Student: The surface this antibody Fv covers on methionine--tRNA ligase is mostly loops, with both acidic and basic patches. Numbering runs sequentially along each chain.

Target: MITYDDFKKLELRVAVIKEASFHPDADKLYVLKIDSGGTEKQLVAGIRQHYLPEELIGKQIIIIDNLEPKAVRGIMSNGMLLAASDEDGLSLICPDKPRKPGSTVK

Starting antibody: VH: EVQLEESGPELVRPGTSVKISCKASGYTSIYSIIGWVKQRPGHGFEWIGDISARTGFTTNNEKFRGKAILTADTSSSTAYMQLSSLTSEDSAVYFCARDVTAVGPGAYWGQGTSVTVSS VL: DIVLTQAAFSNPVTLGASASISCRSSKSVVDFPGKSLLYWYLQKPGQSPQLLIYQASNRFSGAPDRFSGSGSGTDFTLRISRVEAEDVGVYYCAQDYDTPITFGGGTKLEIK

Backbone model:
Amino acid sequence: MITYDDFKKLELRVAVIKEASFHPDADKLYVLKIDSGGTEKQLVAGIRQHYLPEELIGKQIIIIDNLEPKAVRGIMSNGMLLAASDEDGLSLICPDKPRKPGSTVK
Amino acid sequence: EVQLEESGPELVRPGTSVKISCKASGYTSIYSIIGWVKQRPGHGFEWIGDISARTGFTTNNEKFRGKAILTADTSSSTAYMQLSSLTSEDSAVYFCARDVTAVGPGAYWGQGTSVTVSS
Amino acid sequence: DIVLTQAAFSNPVTLGASASISCRSSKSVVDFPGKSLLYWYLQKPGQSPQLLIYQASNRFSGAPDRFSGSGSGTDFTLRISRVEAEDVGVYYCAQDYDTPITFGGGTKLEIK
Repeated sequence: MITYDDFKKLELRVAVIKEASFHPDADKLYVLKIDSGGTEKQLVAGIRQHYLPEELIGKQIIIIDNLEPKAVRGIMSNGMLLAASDEDGLSLICPDKPRKPGSTVK
Repeated sequence: EVQLEESGPELVRPGTSVKISCKASGYTSIYSIIGWVKQRPGHGFEWIGDISARTGFTTNNEKFRGKAILTADTSSSTAYMQLSSLTSEDSAVYFCARDVTAVGPGAYWGQGTSVTVSS
Repeated sequence: DIVLTQAAFSNPVTLGASASISCRSSKSVVDFPGKSLLYWYLQKPGQSPQLLIYQASNRFSGAPDRFSGSGSGTDFTLRISRVEAEDVGVYYCAQDYDTPITFGGGTKLEIK
């Protein structure tokens, strides 16, 4: 079990995908450029089988903005997007209605 | 209740092509990722590639570049693999297998299609 | 390509006893969130493979609860408690960490 204080450690924010390119060394990964409220960040995400690039550009998503940066197959990822998956597919977690990039999630 | 039904056995001549079908059934079959696997005695299982029916995106084993072409038709919920320039090395049982996103590859398998290449 | 190594035969077991099957990966198959992308399949004679264990330790729907998986990184084990006659077949590990997906050579379960 986690506490509310544990949850508050996560900086969940709305971000907008600005660019989506293919990872040079991993077929199922995108390299995404996102705007999380004034600063552009880079994410590496394994959603290529589920989304075309044109579906991603301009899309609002939810990220963990304060995740420790990590190299994913040689490309730095500065945060992590949220997705839900089940037997039938994968769906990005998004605000129900548009919000400002960088908006907090509680 | 996911089922994968492959097309029947093929007896073909060297140098020709064959197209194997894999029909998926189930509520969300149009979202399926269908993989293809070759099985021969002495060579075990070899993954050929997979295709996302929704996006058309394929992931391919370089070993099969130029040999196997993967396609899908979402309106019929059917994935296809075409094998070209057939040789005796292509004689095998070919399985299609469906991924489940939360699980991974090979959650459900077809019954296998035997391809025999003979002079 | 990631090479998965399995012994060709298990130690023979008596019906009702436990069996263990090992799989060693040439490279760590742990993904970014810390899950091992390692899978166990059973191919019974004359049948298609069936998934038993996914992501190293999760039992797939329909797999009997006497099957369990353990291990992380490069060394993995499938355990079968209370082996039954229907468990006879060849057990394969596979990885989905790198393209291409690769399979172990298979381990045949023997009952003495």

Tutor: All structures and binding effects here are computed, not measured. Each variant builds on the template, the best design so far.

Student: Heavy-chain Thr28 hydrogen-bonds to target Asp88, and light-chain Asp98 salt-bridges target Arg73. What's the likely effect of p.Thr28Glu with p.Asp98Tyr?

Tutor: Likely a loss in binding. The new contacts are uncertain, but glutamate may repel Asp88, and tyrosine cannot keep the salt bridge.

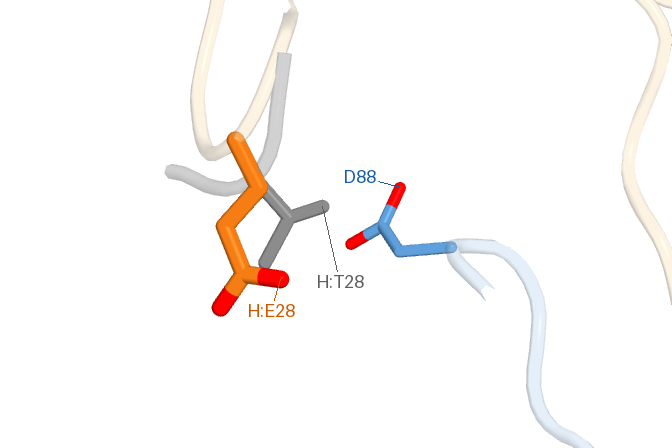
Heavy-chain p.Thr28Glu beside target Asp88, with the old side chain gray, the new orange and the target blue. These views use one predicted model apiece and draw its polar contacts as dashes; a bond that most other predictions lack is treated as absent in the text.

Student: Heavy-chain Ile33 touches target Gln49, and heavy-chain Thr55 touches target His50, Tyr51 and Leu52. Is it true that p.Ile33Thr with p.Thr55Ile would leave binding unaffected?

Tutor: Yes, essentially unaffected in the prediction, so the template stays. Thr33 only grazes Gln49, while Ile55 adds it to its contacts, so the effects may cancel.

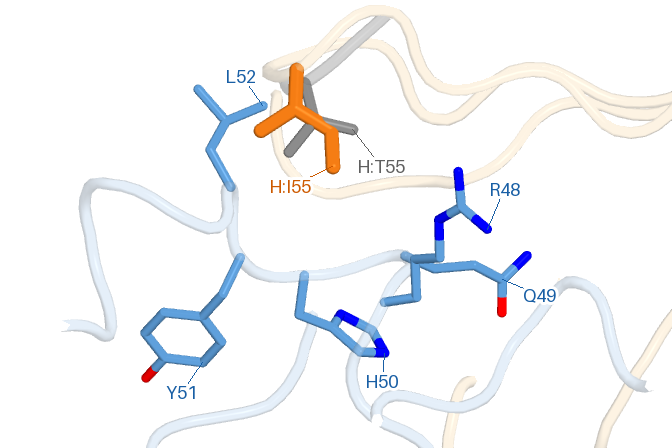
Heavy-chain p.Thr55Ile beside target Arg48 through Leu52.

Student: Heavy-chain Asp50 bonds with target Lys28 and Gln49; heavy-chain Phe57 covers target Asp27, Arg48 and Gln49. Do p.Asp50His and p.Phe57Trp cost us anything?

Tutor: Yes, some predicted binding is lost. No reliable arrangement emerges; the missing charge or extra bulk could be responsible.

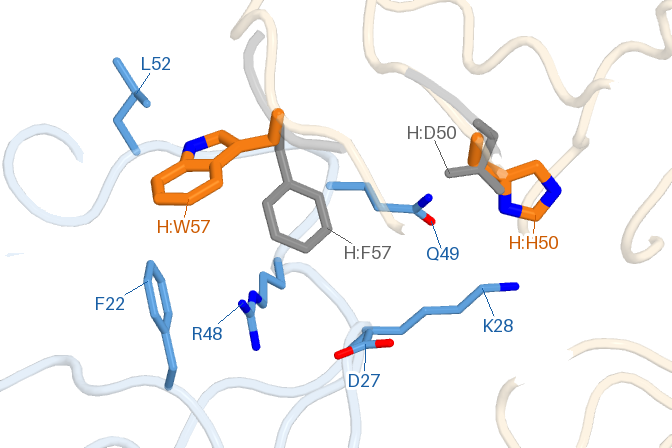
Heavy-chain p.Asp50His and p.Phe57Trp near target Asp27, Lys28, Arg48 and Gln49.

Student: Heavy-chain Thr101 touches target His50, Ser85 and Leu90; light-chain Phe32 touches target Lys70. Do p.Thr101Val and p.Phe32Tyr leave binding unchanged?

Tutor: No, predicted binding goes up, making this the template. Val101 rests against target Ser85 and Gly89, and Tyr32 keeps Lys70. A nonpolar group may suit position 101 better than a hydroxyl, though either mutation could contribute.

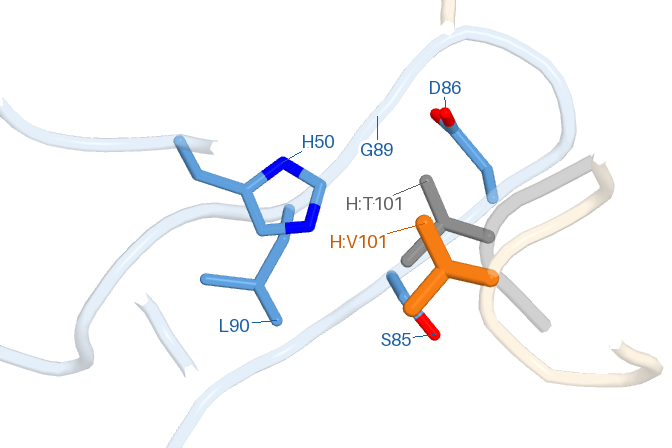
Heavy-chain p.Thr101Val near target His50, Ser85, Gly89 and Leu90.

Student: Heavy-chain Arg54 salt-bridges target Glu55, heavy-chain Phe57 covers target Asp27, Arg48 and Gln49, and light-chain Tyr97 holds target Arg73. What's the likely effect of p.Arg54Met, p.Phe57Tyr and p.Tyr97Gln?

Tutor: Likely a large loss. The geometry is unresolved, but giving up a charge pair and aromatic packing against Arg73 could explain it.

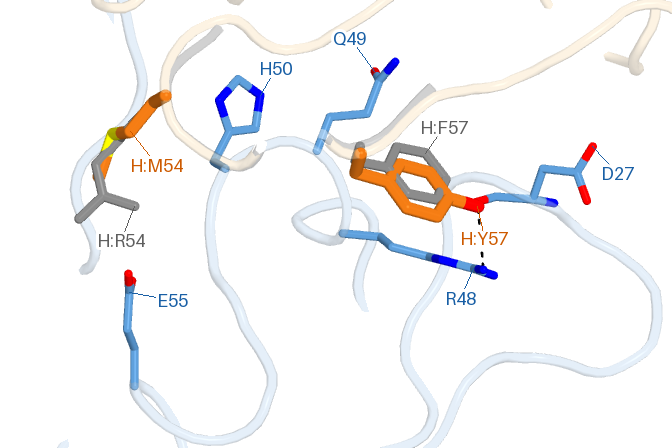
Heavy-chain p.Arg54Met and p.Phe57Tyr near target Asp27, Gln49, His50 and Glu55.

Student: Heavy-chain Ser52 and Arg98 hydrogen-bond to the backbones of target Gln49 and Glu87, respectively. Would p.Ser52Asn with p.Arg98Asn leave binding unaffected?

Tutor: No, predicted binding would drop sharply. The placement is doubtful, but asparagine may crowd position 52 and cannot replace the salt bridge Arg98 also makes with Glu87.

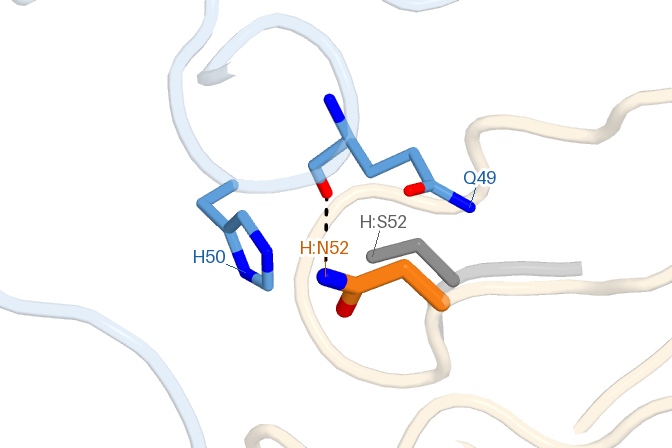
Heavy-chain p.Ser52Asn beside target Gln49 and His50.

Student: Heavy-chain Ser52 and Phe57 both meet target Gln49. Light-chain Val30 has no steady partner, while neighboring Asp31 salt-bridges target Arg73. Do p.Ser52Ala, p.Phe57Leu, p.Val30Glu and p.Asp31Glu cost us anything?

Tutor: No, this variant gains predicted binding and becomes the template. Ala52 and Leu57 still touch Gln49, while Glu31 lies against target Val72 and Arg73, bonding backbone to backbone with the latter. Smaller side chains around Gln49 may fit better, or the new backbone bond may help. The gain comes despite heavy-chain Asp50 losing its salt bridge.

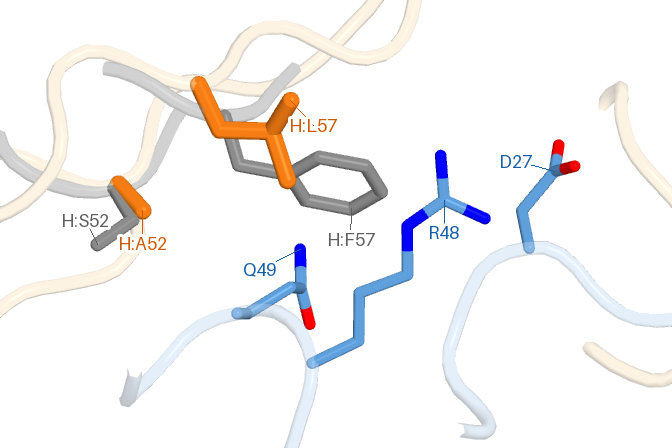
Heavy-chain p.Ser52Ala and p.Phe57Leu near target Asp27, Arg48 and Gln49.

Student: Heavy-chain Tyr31 and Tyr108 contact target Gly89 and Glu87, respectively; light-chain Tyr97 holds target Arg73. Do p.Tyr31Asp, p.Tyr108Arg and p.Tyr97Trp leave binding unchanged?

Tutor: No, computed binding goes down steeply. Asp31 hydrogen-bonds to target His50 and Leu90, and Arg108 salt-bridges Glu87, but Trp97 keeps only a backbone bond to Arg73. The new polar bonds may not repay the lost tyrosine contacts or the cost of shedding water.

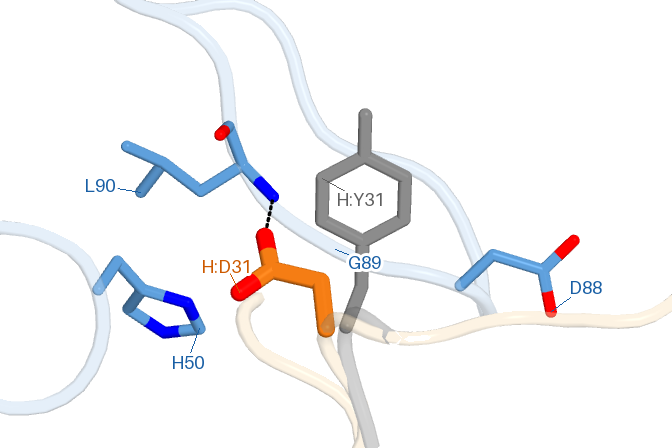
Heavy-chain p.Tyr31Asp near target His50, Gly89 and Leu90.

Student: Heavy-chain Arg54 and Tyr108 engage target Glu55 and Glu87. Light-chain Tyr32 touches target Lys70 and Val72, and light-chain Asp96 salt-bridges target Lys28. What's the likely effect of p.Arg54Asp, p.Tyr108Asn, p.Tyr32Gln and p.Asp96Glu?

Tutor: Likely a large loss, with no dependable structure. Asp54 could repel Glu55, but the other mutations may share the blame.

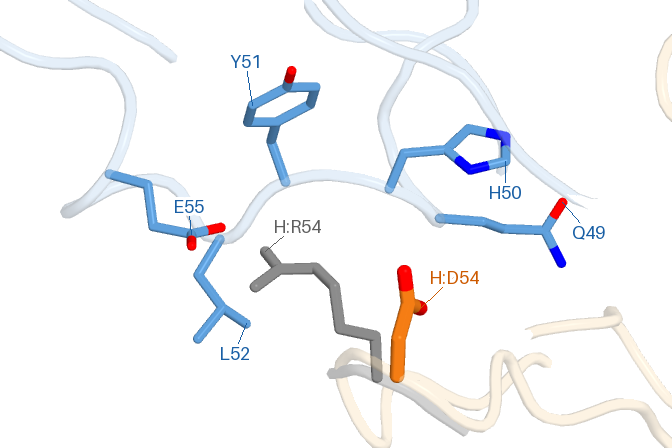
Heavy-chain p.Arg54Asp near target His50 and Glu55.

Student: Heavy-chain Thr55 now touches only target Leu52. In the same chain, Ala102 brushes target Ser85 and Gly106 lacks a steady contact. Would p.Thr55Val, p.Ala102Ser and p.Gly106Leu leave binding unaffected?

Tutor: No, predicted binding would rise, and this becomes the template. Val55 spans target Gln49 through Leu52, suggesting that stretch welcomes nonpolar packing. Ser102 and Leu106 make no lasting contact but might reshape their loop, since heavy-chain Val101 gains a backbone bond to target Glu87. Heavy-chain Thr28 and Ser32 also gain hydrogen bonds to target Asp88.

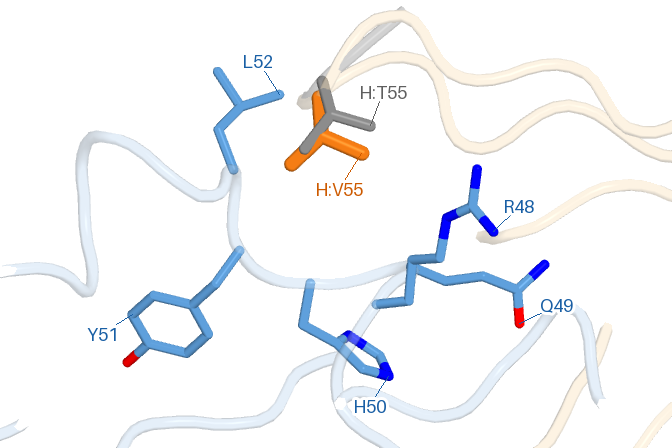
Heavy-chain p.Thr55Val beside target Arg48 through Leu52.

Student: Heavy-chain Thr28 and Tyr108 hydrogen-bond to target Asp88 and Glu87, respectively. Do p.Thr28Ile and p.Tyr108Asp cost us anything?

Tutor: No real cost; predicted binding holds, and the template stays. Ile28 only skims Asp88 and Asp108 disengages, so both hydrogen bonds appear dispensable.

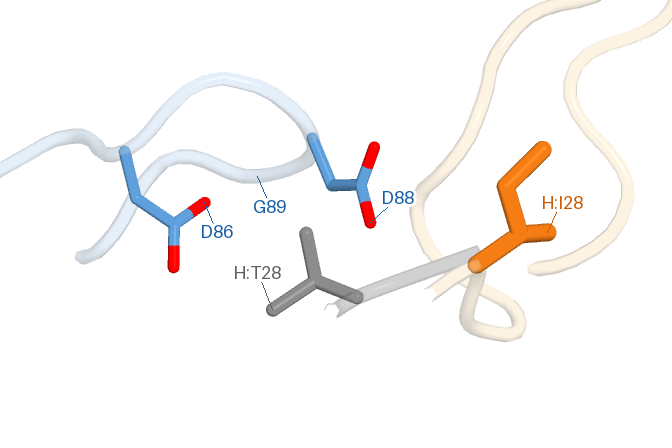
Heavy-chain p.Thr28Ile near target Asp86, Asp88 and Gly89.

Student: Heavy-chain Arg98 salt-bridges target Glu87 and Asp88; light-chain Pro33 has no stable contact. Do p.Arg98Gln and p.Pro33Leu leave binding unchanged?

Tutor: No, modelled binding goes far down. Leu33 reaches target Met80, but Gln98 loses both acids, and other heavy-chain bonds to Asp88 vanish. The positive charge probably anchors this acidic loop.

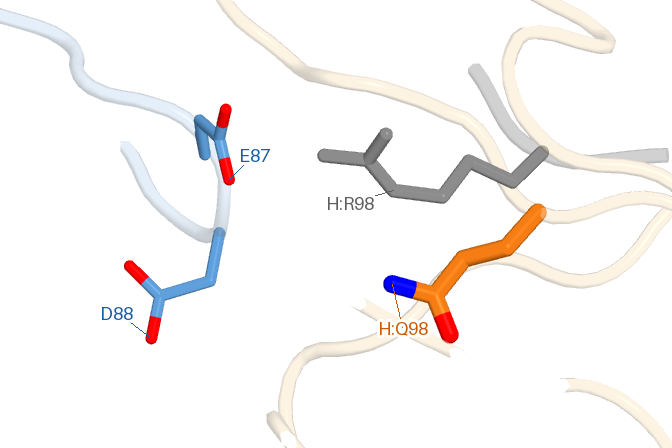
Heavy-chain p.Arg98Gln beside target Glu87 and Asp88.

Student: Heavy-chain Ser29 grazes target Asp88, while heavy-chain Ile33 and Leu57 touch target Gln49. What's the likely effect of p.Ser29Lys, p.Ile33Leu and p.Leu57Gly?

Tutor: Likely a large loss. Leu33 keeps Gln49, but Lys29 and Gly57 have no steady partners, and hydrogen bonds to Asp88 disappear. Glycine may remove useful packing and loosen its loop.

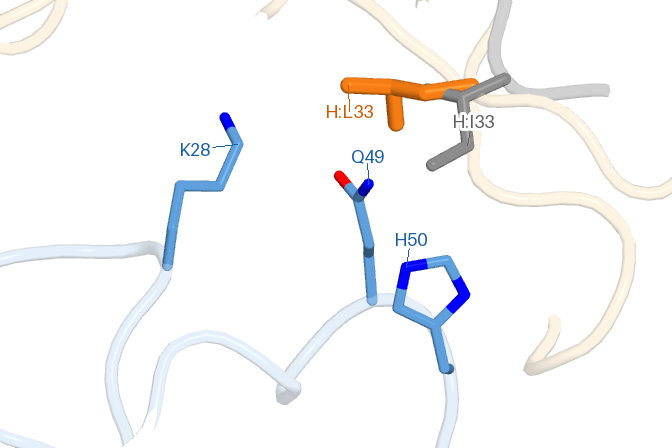
Heavy-chain p.Ile33Leu near target Lys28, Gln49 and His50.

Student: In the heavy chain, Ser29 grazes target Asp88, Ser32 hydrogen-bonds to it, Ile33 touches target Gln49 and Tyr108 holds target Glu87. Would p.Ser29Asn, p.Ser32Ala, p.Ile33Leu and p.Tyr108Val leave binding unaffected?

Tutor: No, expected binding would drop. Asn29 brushes the acidic loop, Leu33 adds target Lys28, and Ala32 and Val108 disengage. Heavy-chain Arg98 also loses its salt bridges, which may matter more.

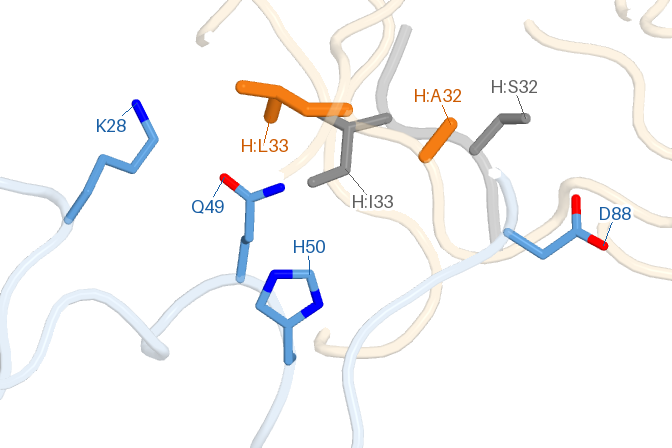
Heavy-chain p.Ser32Ala and p.Ile33Leu near target Lys28, Gln49 and Asp88.

Student: Heavy-chain Tyr27 skims target Asp86, heavy-chain Val55 spans target Gln49 through Leu52, and light-chain Asp98 salt-bridges target Arg73. Do p.Tyr27Ile, p.Val55Thr and p.Asp98Glu cost us anything?

Tutor: Yes, much predicted binding is lost. Ile27 makes no steady contact, Thr55 keeps only Leu52, and Glu98 scarcely meets Arg73. Reduced packing and an overlong acid plausibly both contribute.

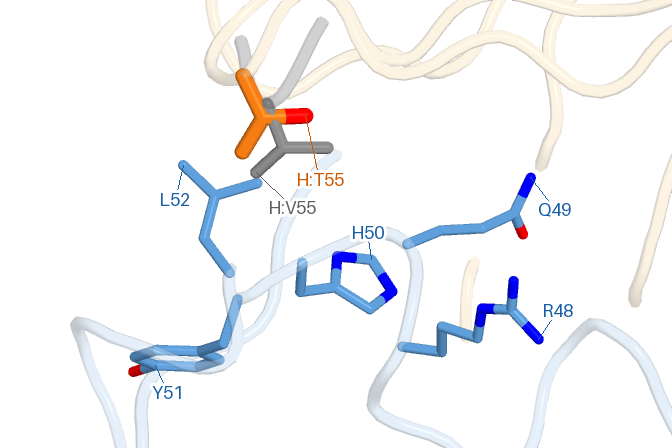
Heavy-chain p.Val55Thr beside target Arg48 through Leu52.

Student: Which design comes out best?

Tutor: The current template: VH: EVQLEESGPELVRPGTSVKISCKASGYTSIYSIIGWVKQRPGHGFEWIGDIAARVGLTTNNEKFRGKAILTADTSSSTAYMQLSSLTSEDSAVYFCARDVVSVGPLAYWGQGTSVTVSS VL: DIVLTQAAFSNPVTLGASASISCRSSKSVEEYPGKSLLYWYLQKPGQSPQLLIYQASNRFSGAPDRFSGSGSGTDFTLRISRVEAEDVGVYYCAQDYDTPITFGGGTKLEIK

It carries heavy-chain p.Ser52Ala, p.Thr55Val, p.Phe57Leu, p.Thr101Val, p.Ala102Ser and p.Gly106Leu, plus light-chain p.Val30Glu, p.Asp31Glu and p.Phe32Tyr. It is predicted to bind far better than the start, with a confidently modelled interface.

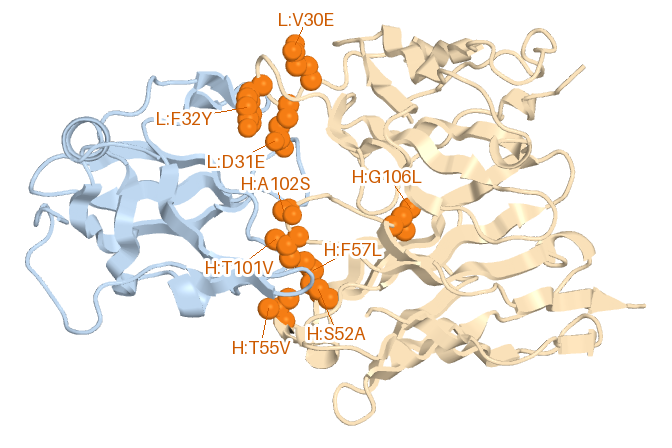
The final complex, with the target pale blue, the antibody pale orange and the mutated side chains as orange spheres.

Student: So what does this target want?

Tutor: The mutations come in groups, so individual roles are inferred. In the heavy chain, the predictions favor arginines at 54 and 98, facing target Glu55 and the Glu87–Asp88 loop. They favor modest nonpolar side chains too: Ala52, Val55 and Leu57 around target Gln49, and Val101 against target Ser85 and Glu87 through Leu90. Heavy-chain positions 28 and 108 look more tolerant.

In the light chain, they favor Glu31, Tyr97 and Asp98 around target Arg73, an aromatic at 32 against target Lys70, and Asp96 opposite target Lys28. They argue against removing the heavy-chain arginines, replacing light-chain Tyr97 or Asp98, or putting glycine or a large aromatic at heavy-chain 57.